A protein surface that combines exposed hydrophobic side chains with polar and charged loops poses an awkward chemical problem: a binder has to cover the greasy part while leaving the charges either solvated or paired. Here that surface belonged to a bacterial ribbon-helix-helix domain-containing protein, and the binder was a helical minibinder of 93 residues.

Target sequence: MDEKVTESATPKKESPCKVIKRSVKIAGHATSVTMERAFWETLERIAAQDGVSVSSQIAAVDGANKGKCSLSAALRVYILMRVR

Starting binder: SSEESFEELKEFLKEYPPEVAEEALKKLEIIKNMGFSEESKIIIMYFIVITTLGQNKDEKGFEEAMERVKNGEYKKASFEEVLEIQKKLDELQ

Predicted starting complex, target first:
Amino acid sequence: MDEKVTESATPKKESPCKVIKRSVKIAGHATSVTMERAFWETLERIAAQDGVSVSSQIAAVDGANKGKCSLSAALRVYILMRVR
Amino acid sequence: SSEESFEELKEFLKEYPPEVAEEALKKLEIIKNMGFSEESKIIIMYFIVITTLGQNKDEKGFEEAMERVKNGEYKKASFEEVLEIQKKLDELQ
């Protein structure tokens, strides 16, 4: 009898360092982005604050990055600059 | 200043395994000596520490470093300049 696990879909603490890969659509093309959970959660909060979707925010960062760094690195940098 | 932030991050890293701390400090020293704005150098220094701790699954250190960025005074860092610093760092590796 396992009472803790089934109440809500997998209710356990998740590491802020857990690397999560998500597929996002940018300009009609699927693009894979990999970031730690803490960065994903922060990006979602920023997008909500700005009134845009996460995909829209990622597309804006991608456009500003212009291939200088990987998209994941550019996103992490962007997120850090927004939280200050 | 970036020198002050370097010393603060060096002190912060003493709480973590030496092999983790040494990796980060090598990169911070390189960044400290670059000819970019102080605020952009400081942000990328925090980026390096945060990603290093995350890659080493040090959850406490990762969260503390994120909080320091949130509470810091790095308002004039340029996103484009920070990306350029990261690009140059990648080229040296």

In the starting model, the binder's third, fourth and fifth helices lay against a target patch that included Phe39, Val77, Leu80 and Met81. Target loops contributed Ser15, Pro16, Cys17, Lys68, Cys69 and Arg84 to the site. All structures and binding effects below are model predictions, and experiments might show something different.

## Step 1: Glu84Asp

Binder Glu84, on the fifth helix, formed a salt bridge with target Lys68. When it was shortened to aspartate, the modelled interface improved greatly over the start. The salt bridge survived, and binder Lys87 now also rested against Lys68. The shorter acid may have held that lysine closer to the helix. This variant became the current lead.

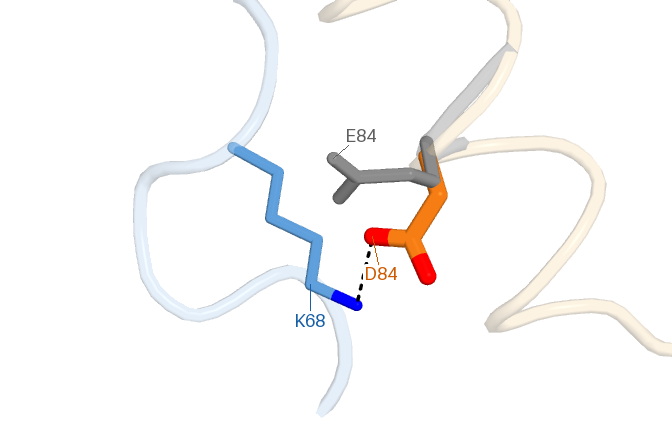
Glu84Asp beside target Lys68, with the old side chain in gray, the new one in orange and the target in blue. Each close-up shows one of several predicted models, with close polar atoms joined by dashes; a bond that most other predictions lack is treated as absent in the text.

## Step 2: Phe79Ala

Phe79, also on the fifth helix, lay against target Ala64, Val77, Tyr78 and Met81. Cutting it back to alanine was computed to be highly unfavorable, and the binder could no longer be placed reliably on the target. A methyl group probably left empty much of the hydrophobic space that the ring had filled. Phe79 stayed.

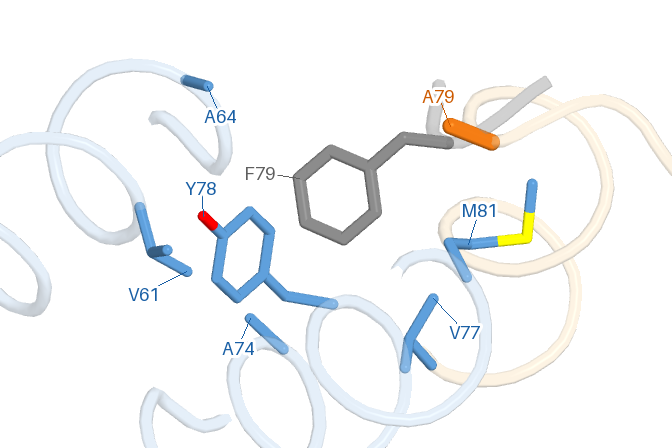
Phe79Ala among target Val61, Ala64, Ala74, Val77, Tyr78 and Met81.

## Step 3: Glu80Asp

Binder Glu80 only grazed target Lys68. With aspartate there, the modelled interaction was essentially unchanged. Asp80 brushed target Ala64 and Lys68 without forming a salt bridge, so the length of this acid presumably mattered little. The current lead kept Glu80.

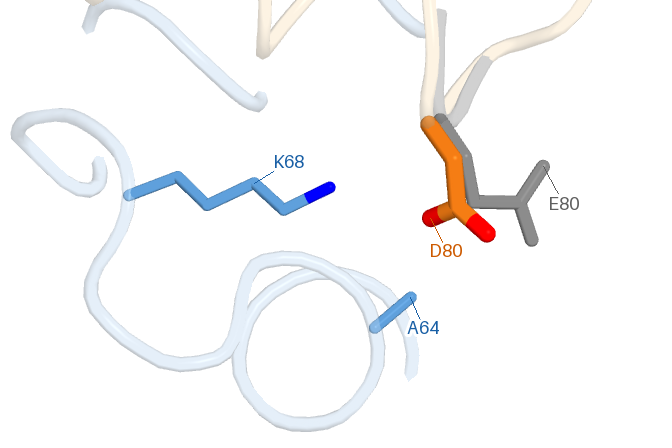
Glu80Asp near target Ala64 and Lys68.

## Step 4: Ala77Trp

Ala77, in the binder loop before the fifth helix, made light contact with target Met81 and Arg84. On its replacement by tryptophan, the modelled interface deteriorated sharply. No dependable binding arrangement emerged, which suggested that there was too little room for an indole. The substitution was dropped.

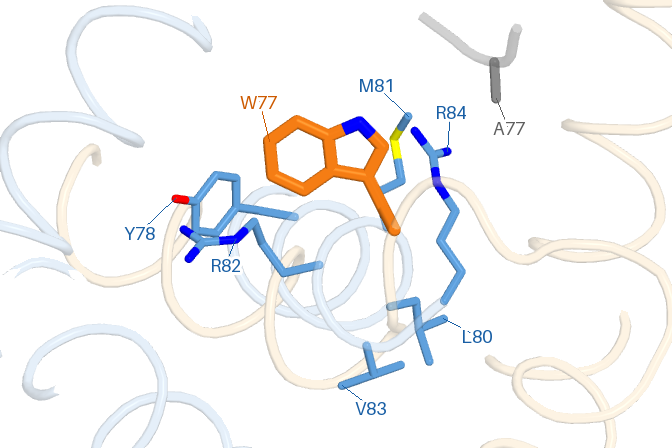
Ala77Trp laid onto the earlier design's pose, with target Tyr78 and Leu80 through Arg84.

## Step 5: Phe62Met

From the fourth helix, binder Phe62 spanned target Pro16, Cys17, Glu36, Ala38 and Phe39. Methionine in its place made the modelled interaction much weaker. Met62 still reached Cys17, Glu36 and Phe39 but missed Pro16 and Ala38.

Elsewhere, binder Met66 lost contact with target Phe39 and Leu80, and binder Tyr74 lost a backbone hydrogen bond to target Arg84, although binder Asp84 gained packing against Lys68. A flexible chain apparently could not replace the broad, rigid ring in seating this helix, and Phe62 was retained.

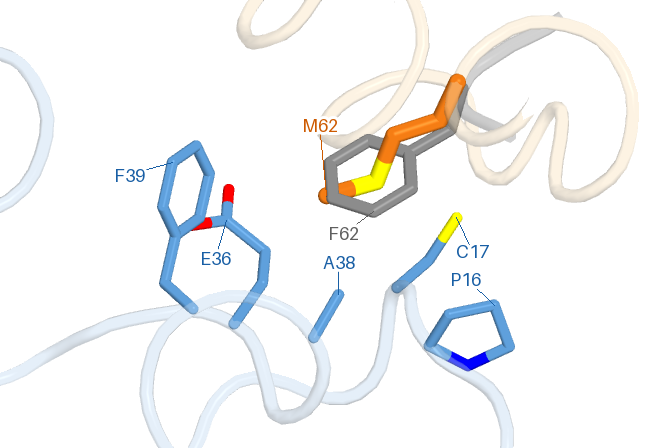
Phe62Met against target Pro16, Cys17, Glu36, Ala38 and Phe39.

## Step 6: Val69Glu

Val69, further along the fourth helix, lightly touched target Leu80, Val83 and Arg84. Glutamate here was computed to be strongly unfavorable, and the binder's position became uncertain. Despite the nearby arginine, the likely cost was a carboxylate pushed into largely nonpolar surroundings, where it would have to shed water. The current lead kept its valine.

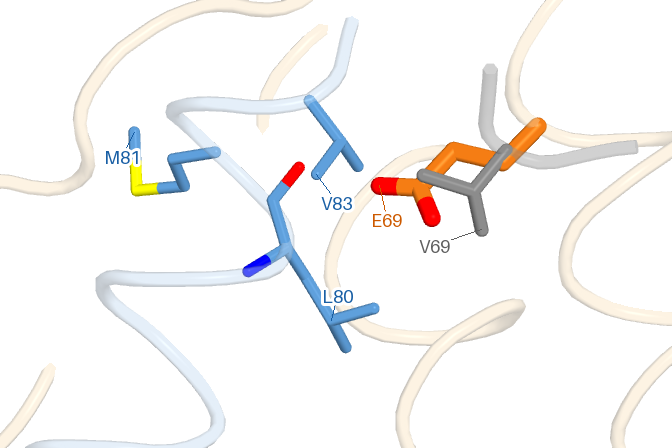
Val69Glu superimposed on the earlier design's pose, near target Leu80, Met81 and Val83.

## Step 7: Phe47Trp

Phe47, on the binder's third helix, sat against target Ala73, Arg76, Val77 and Leu80. The modelled interface deteriorated badly when it became tryptophan. Trp47 touched the same residues, so the contacts did not explain the loss. Possibly the wider, fused ring fitted only with strain. It was not carried forward.

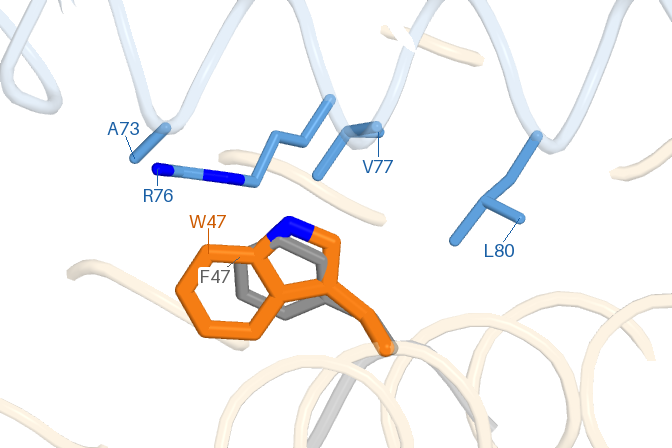
Phe47Trp with target Ala73, Arg76, Val77 and Leu80.

## Step 8: Gly54Gln

Gly54, on the same helix, just reached target Cys17. Giving it a glutamine side chain left the modelled interaction far weaker, with no trustworthy placement of the binder. Glycine is usually a poor helix former, but here its lack of a side chain may have allowed a close approach to the target loop. Gly54 remained.

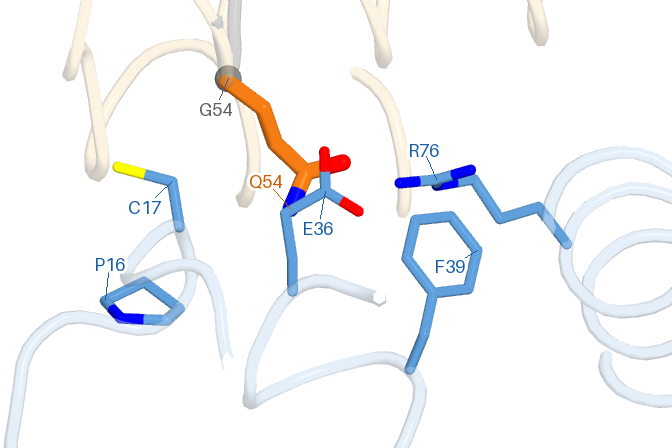
Gly54Gln laid onto the earlier design's pose, with target Pro16, Cys17, Glu36, Phe39 and Arg76.

## Step 9: Phe47Tyr

Binder Phe47, still against target Ala73, Arg76, Val77 and Leu80, was next changed to tyrosine. This substitution was computed to be favorable. Tyr47 kept Arg76, Val77 and Leu80 and gave up Ala73, while binder Ile43 gained contact with target Met81.

Unlike tryptophan, tyrosine preserved the single ring, and its hydroxyl may have nudged the helix into a better fit. No hydrogen bond from that hydroxyl to the target was seen. Tyr47 joined Asp84 in the current lead.

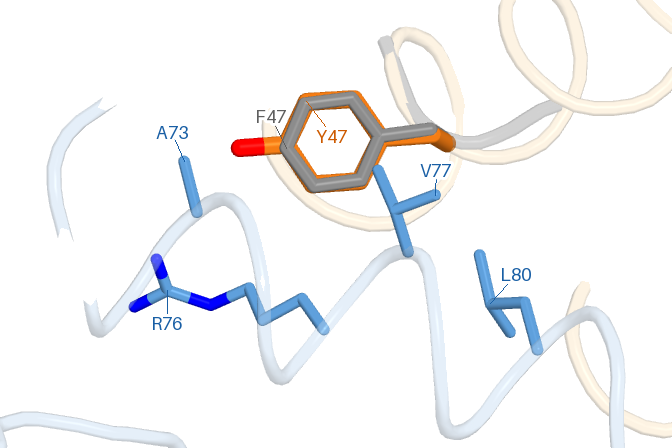
Phe47Tyr with target Ala73, Arg76, Val77 and Leu80.

## Step 10: Gly72Ser

Gly72, in the loop after the binder's fourth helix, skimmed target Arg84. Serine was computed to be about neutral. It made the same faint contact, while binder Val69 lost its packing against target Leu80. The loop seemed to have room for a small side chain without profiting from it, and the current lead was unchanged.

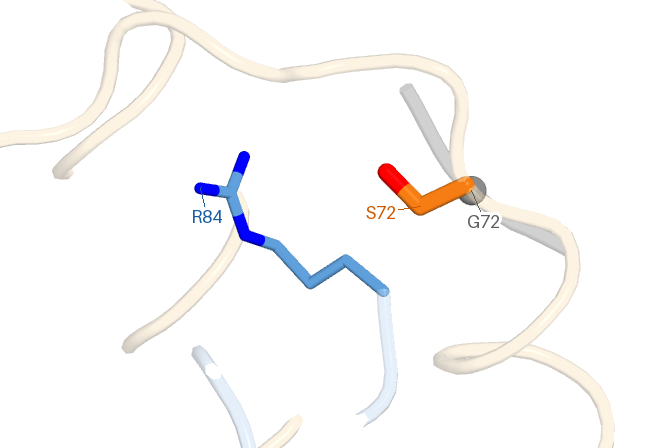
Gly72Ser near target Arg84.

## Step 11: Ala77Phe

Binder Ala77, now in glancing contact with target Met81 alone, was replaced by phenylalanine. The modelled interaction got much weaker, and the complex had no well-defined arrangement. Together with the tryptophan result, this pointed to a space too tight for an aromatic ring, even next to a hydrophobic methionine. Alanine stayed.

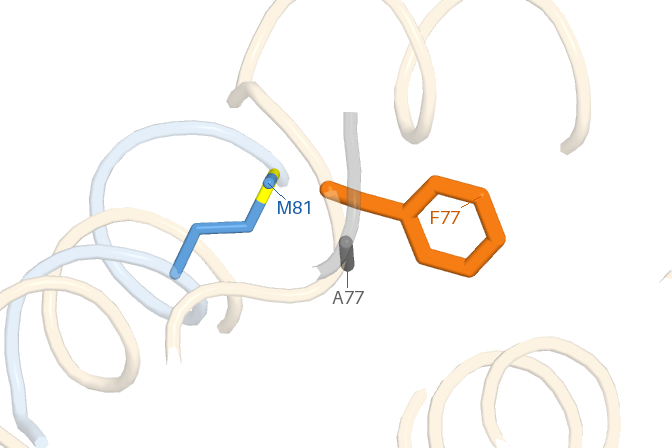
Ala77Phe superimposed on the earlier design's pose, beside target Met81.

## Step 12: Tyr74Phe

Tyr74, in the same binder loop, leaned on target Arg84. Removing its hydroxyl left the modelled interface about as good as before. Phe74 had no persistent contact with the target, which implied that the original contact had contributed little. The current lead retained tyrosine.

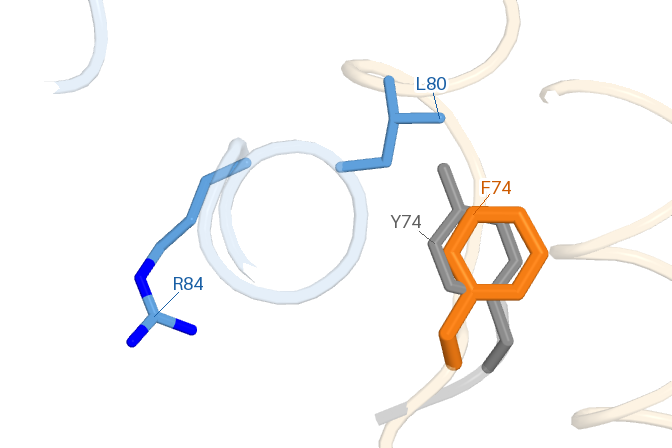
Tyr74Phe near target Leu80 and Arg84.

## Step 13: Glu59Asn

Glu59, on the binder's fourth helix, hydrogen-bonded to target Ser15 and lay along Ser15, Pro16 and Cys17. Asparagine was computed to be very unfavorable, and no reliable bound structure was obtained. Being shorter and neutral, it probably could neither reproduce the hydrogen bond nor cover as much of the loop. Glu59 was kept.

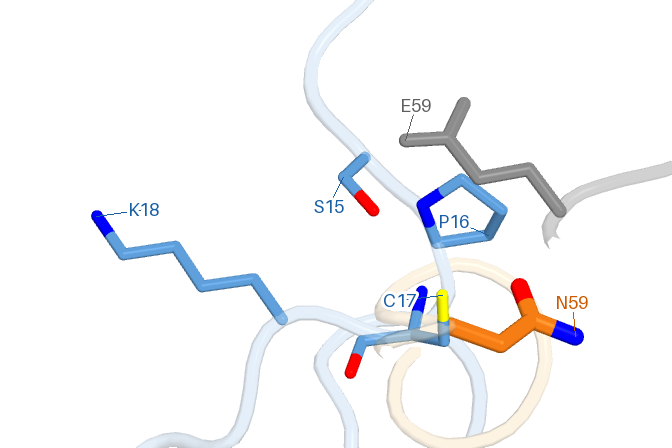
Glu59Asn laid onto the earlier design's pose, with target Ser15, Pro16, Cys17 and Lys18.

## Step 14: Glu73Lys

Binder Glu73, a loop residue, had only marginal contact with target Arg84. With its charge reversed by lysine, the modelled interface improved. Lys73 made no lasting contact with the target, and binder Val69 lost its packing against target Leu80, so the contacts offered no explanation. A change in the loop's preferred shape, or in the charge balance of this acidic binder, was possible. Lys73 entered the current lead alongside Tyr47 and Asp84.

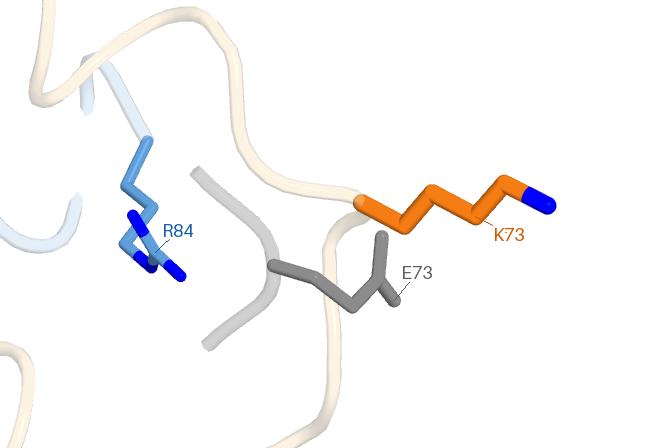
Glu73Lys near target Arg84.

## Step 15: Met66Pro

Met66, within the binder's fourth helix, rested on target Phe39. Proline there caused the modelled interface to deteriorate severely, leaving the binding geometry unresolved. Proline lacks the backbone amide hydrogen that a helix uses, so it likely distorted the segment carrying Glu59 and Phe62 as well as removing the methionine contact. The substitution was discarded.

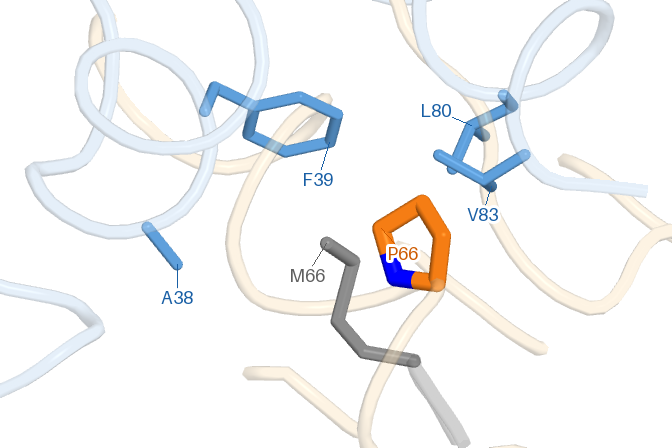
Met66Pro superimposed on the earlier design's pose, with target Ala38, Phe39, Leu80 and Val83.

## Step 16: Ala77Gly

Binder Ala77, still just touching target Met81, was trimmed to glycine. The modelled interaction got weaker, though less drastically than with the aromatic residues. Gly77 kept the faint Met81 contact, but binder Glu39 lost both its salt bridge and its packing with target Arg84. Added loop flexibility may have unsettled that region. Alanine, which stayed, seemed small enough to fit while still restraining the backbone.

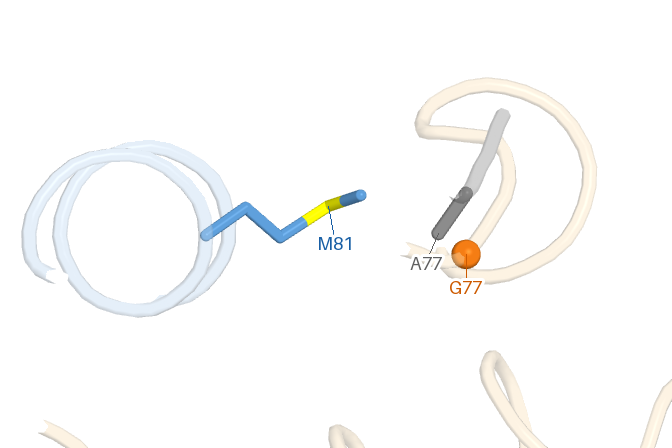
Ala77Gly beside target Met81.

## The resulting design

The best design was the one from step 14, carrying Phe47Tyr, Glu73Lys and Glu84Asp. Its modelled interaction was much stronger than that of the starting binder, and its interface was predicted with confidence.

Final binder: SSEESFEELKEFLKEYPPEVAEEALKKLEIIKNMGFSEESKIIIMYYIVITTLGQNKDEKGFEEAMERVKNGKYKKASFEEVLDIQKKLDELQ

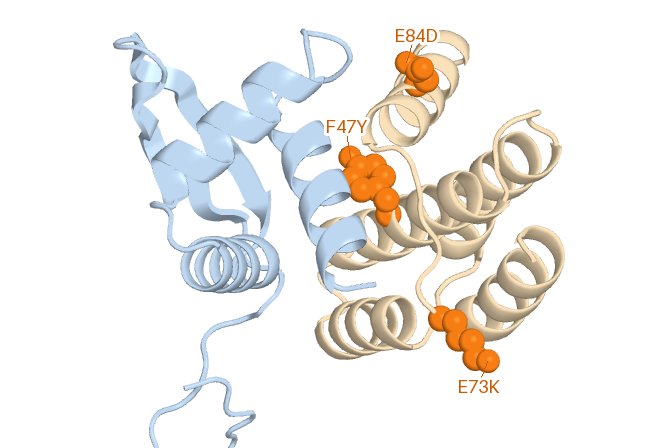
The whole final complex, with the target in pale blue, the binder in pale orange and the side chains that differ from the start as orange spheres.

For this target, the predictions favored single aromatic rings at three binder positions: Tyr47 against target Arg76, Val77 and Leu80; Phe62 across target Pro16, Cys17 and Phe39; and Phe79 among target Ala64, Val77, Tyr78 and Met81. Binder Ile43, Ile50, Val82 and Leu83 extended the hydrophobic cover, though none was tested by substitution, and Met66 added contact with target Phe39.

Around that core, the models favored acids of suitable reach, with glutamate at binder position 59 for target Ser15 and aspartate at 84 for target Lys68. Binder Glu39 also paired with target Arg84. Lysine was preferred to glutamate at binder position 73 for no evident structural reason, and the modest substitutions at 72, 74 and 80 made little difference.

The predictions argued against giving up the rings at binder positions 62 and 79, widening 47 to tryptophan, swapping Glu59 for a shorter amide, or putting an acid at 69 or proline at 66. They also favored keeping Gly54 and Ala77, where light contact with the target apparently did not mean room for a large side chain.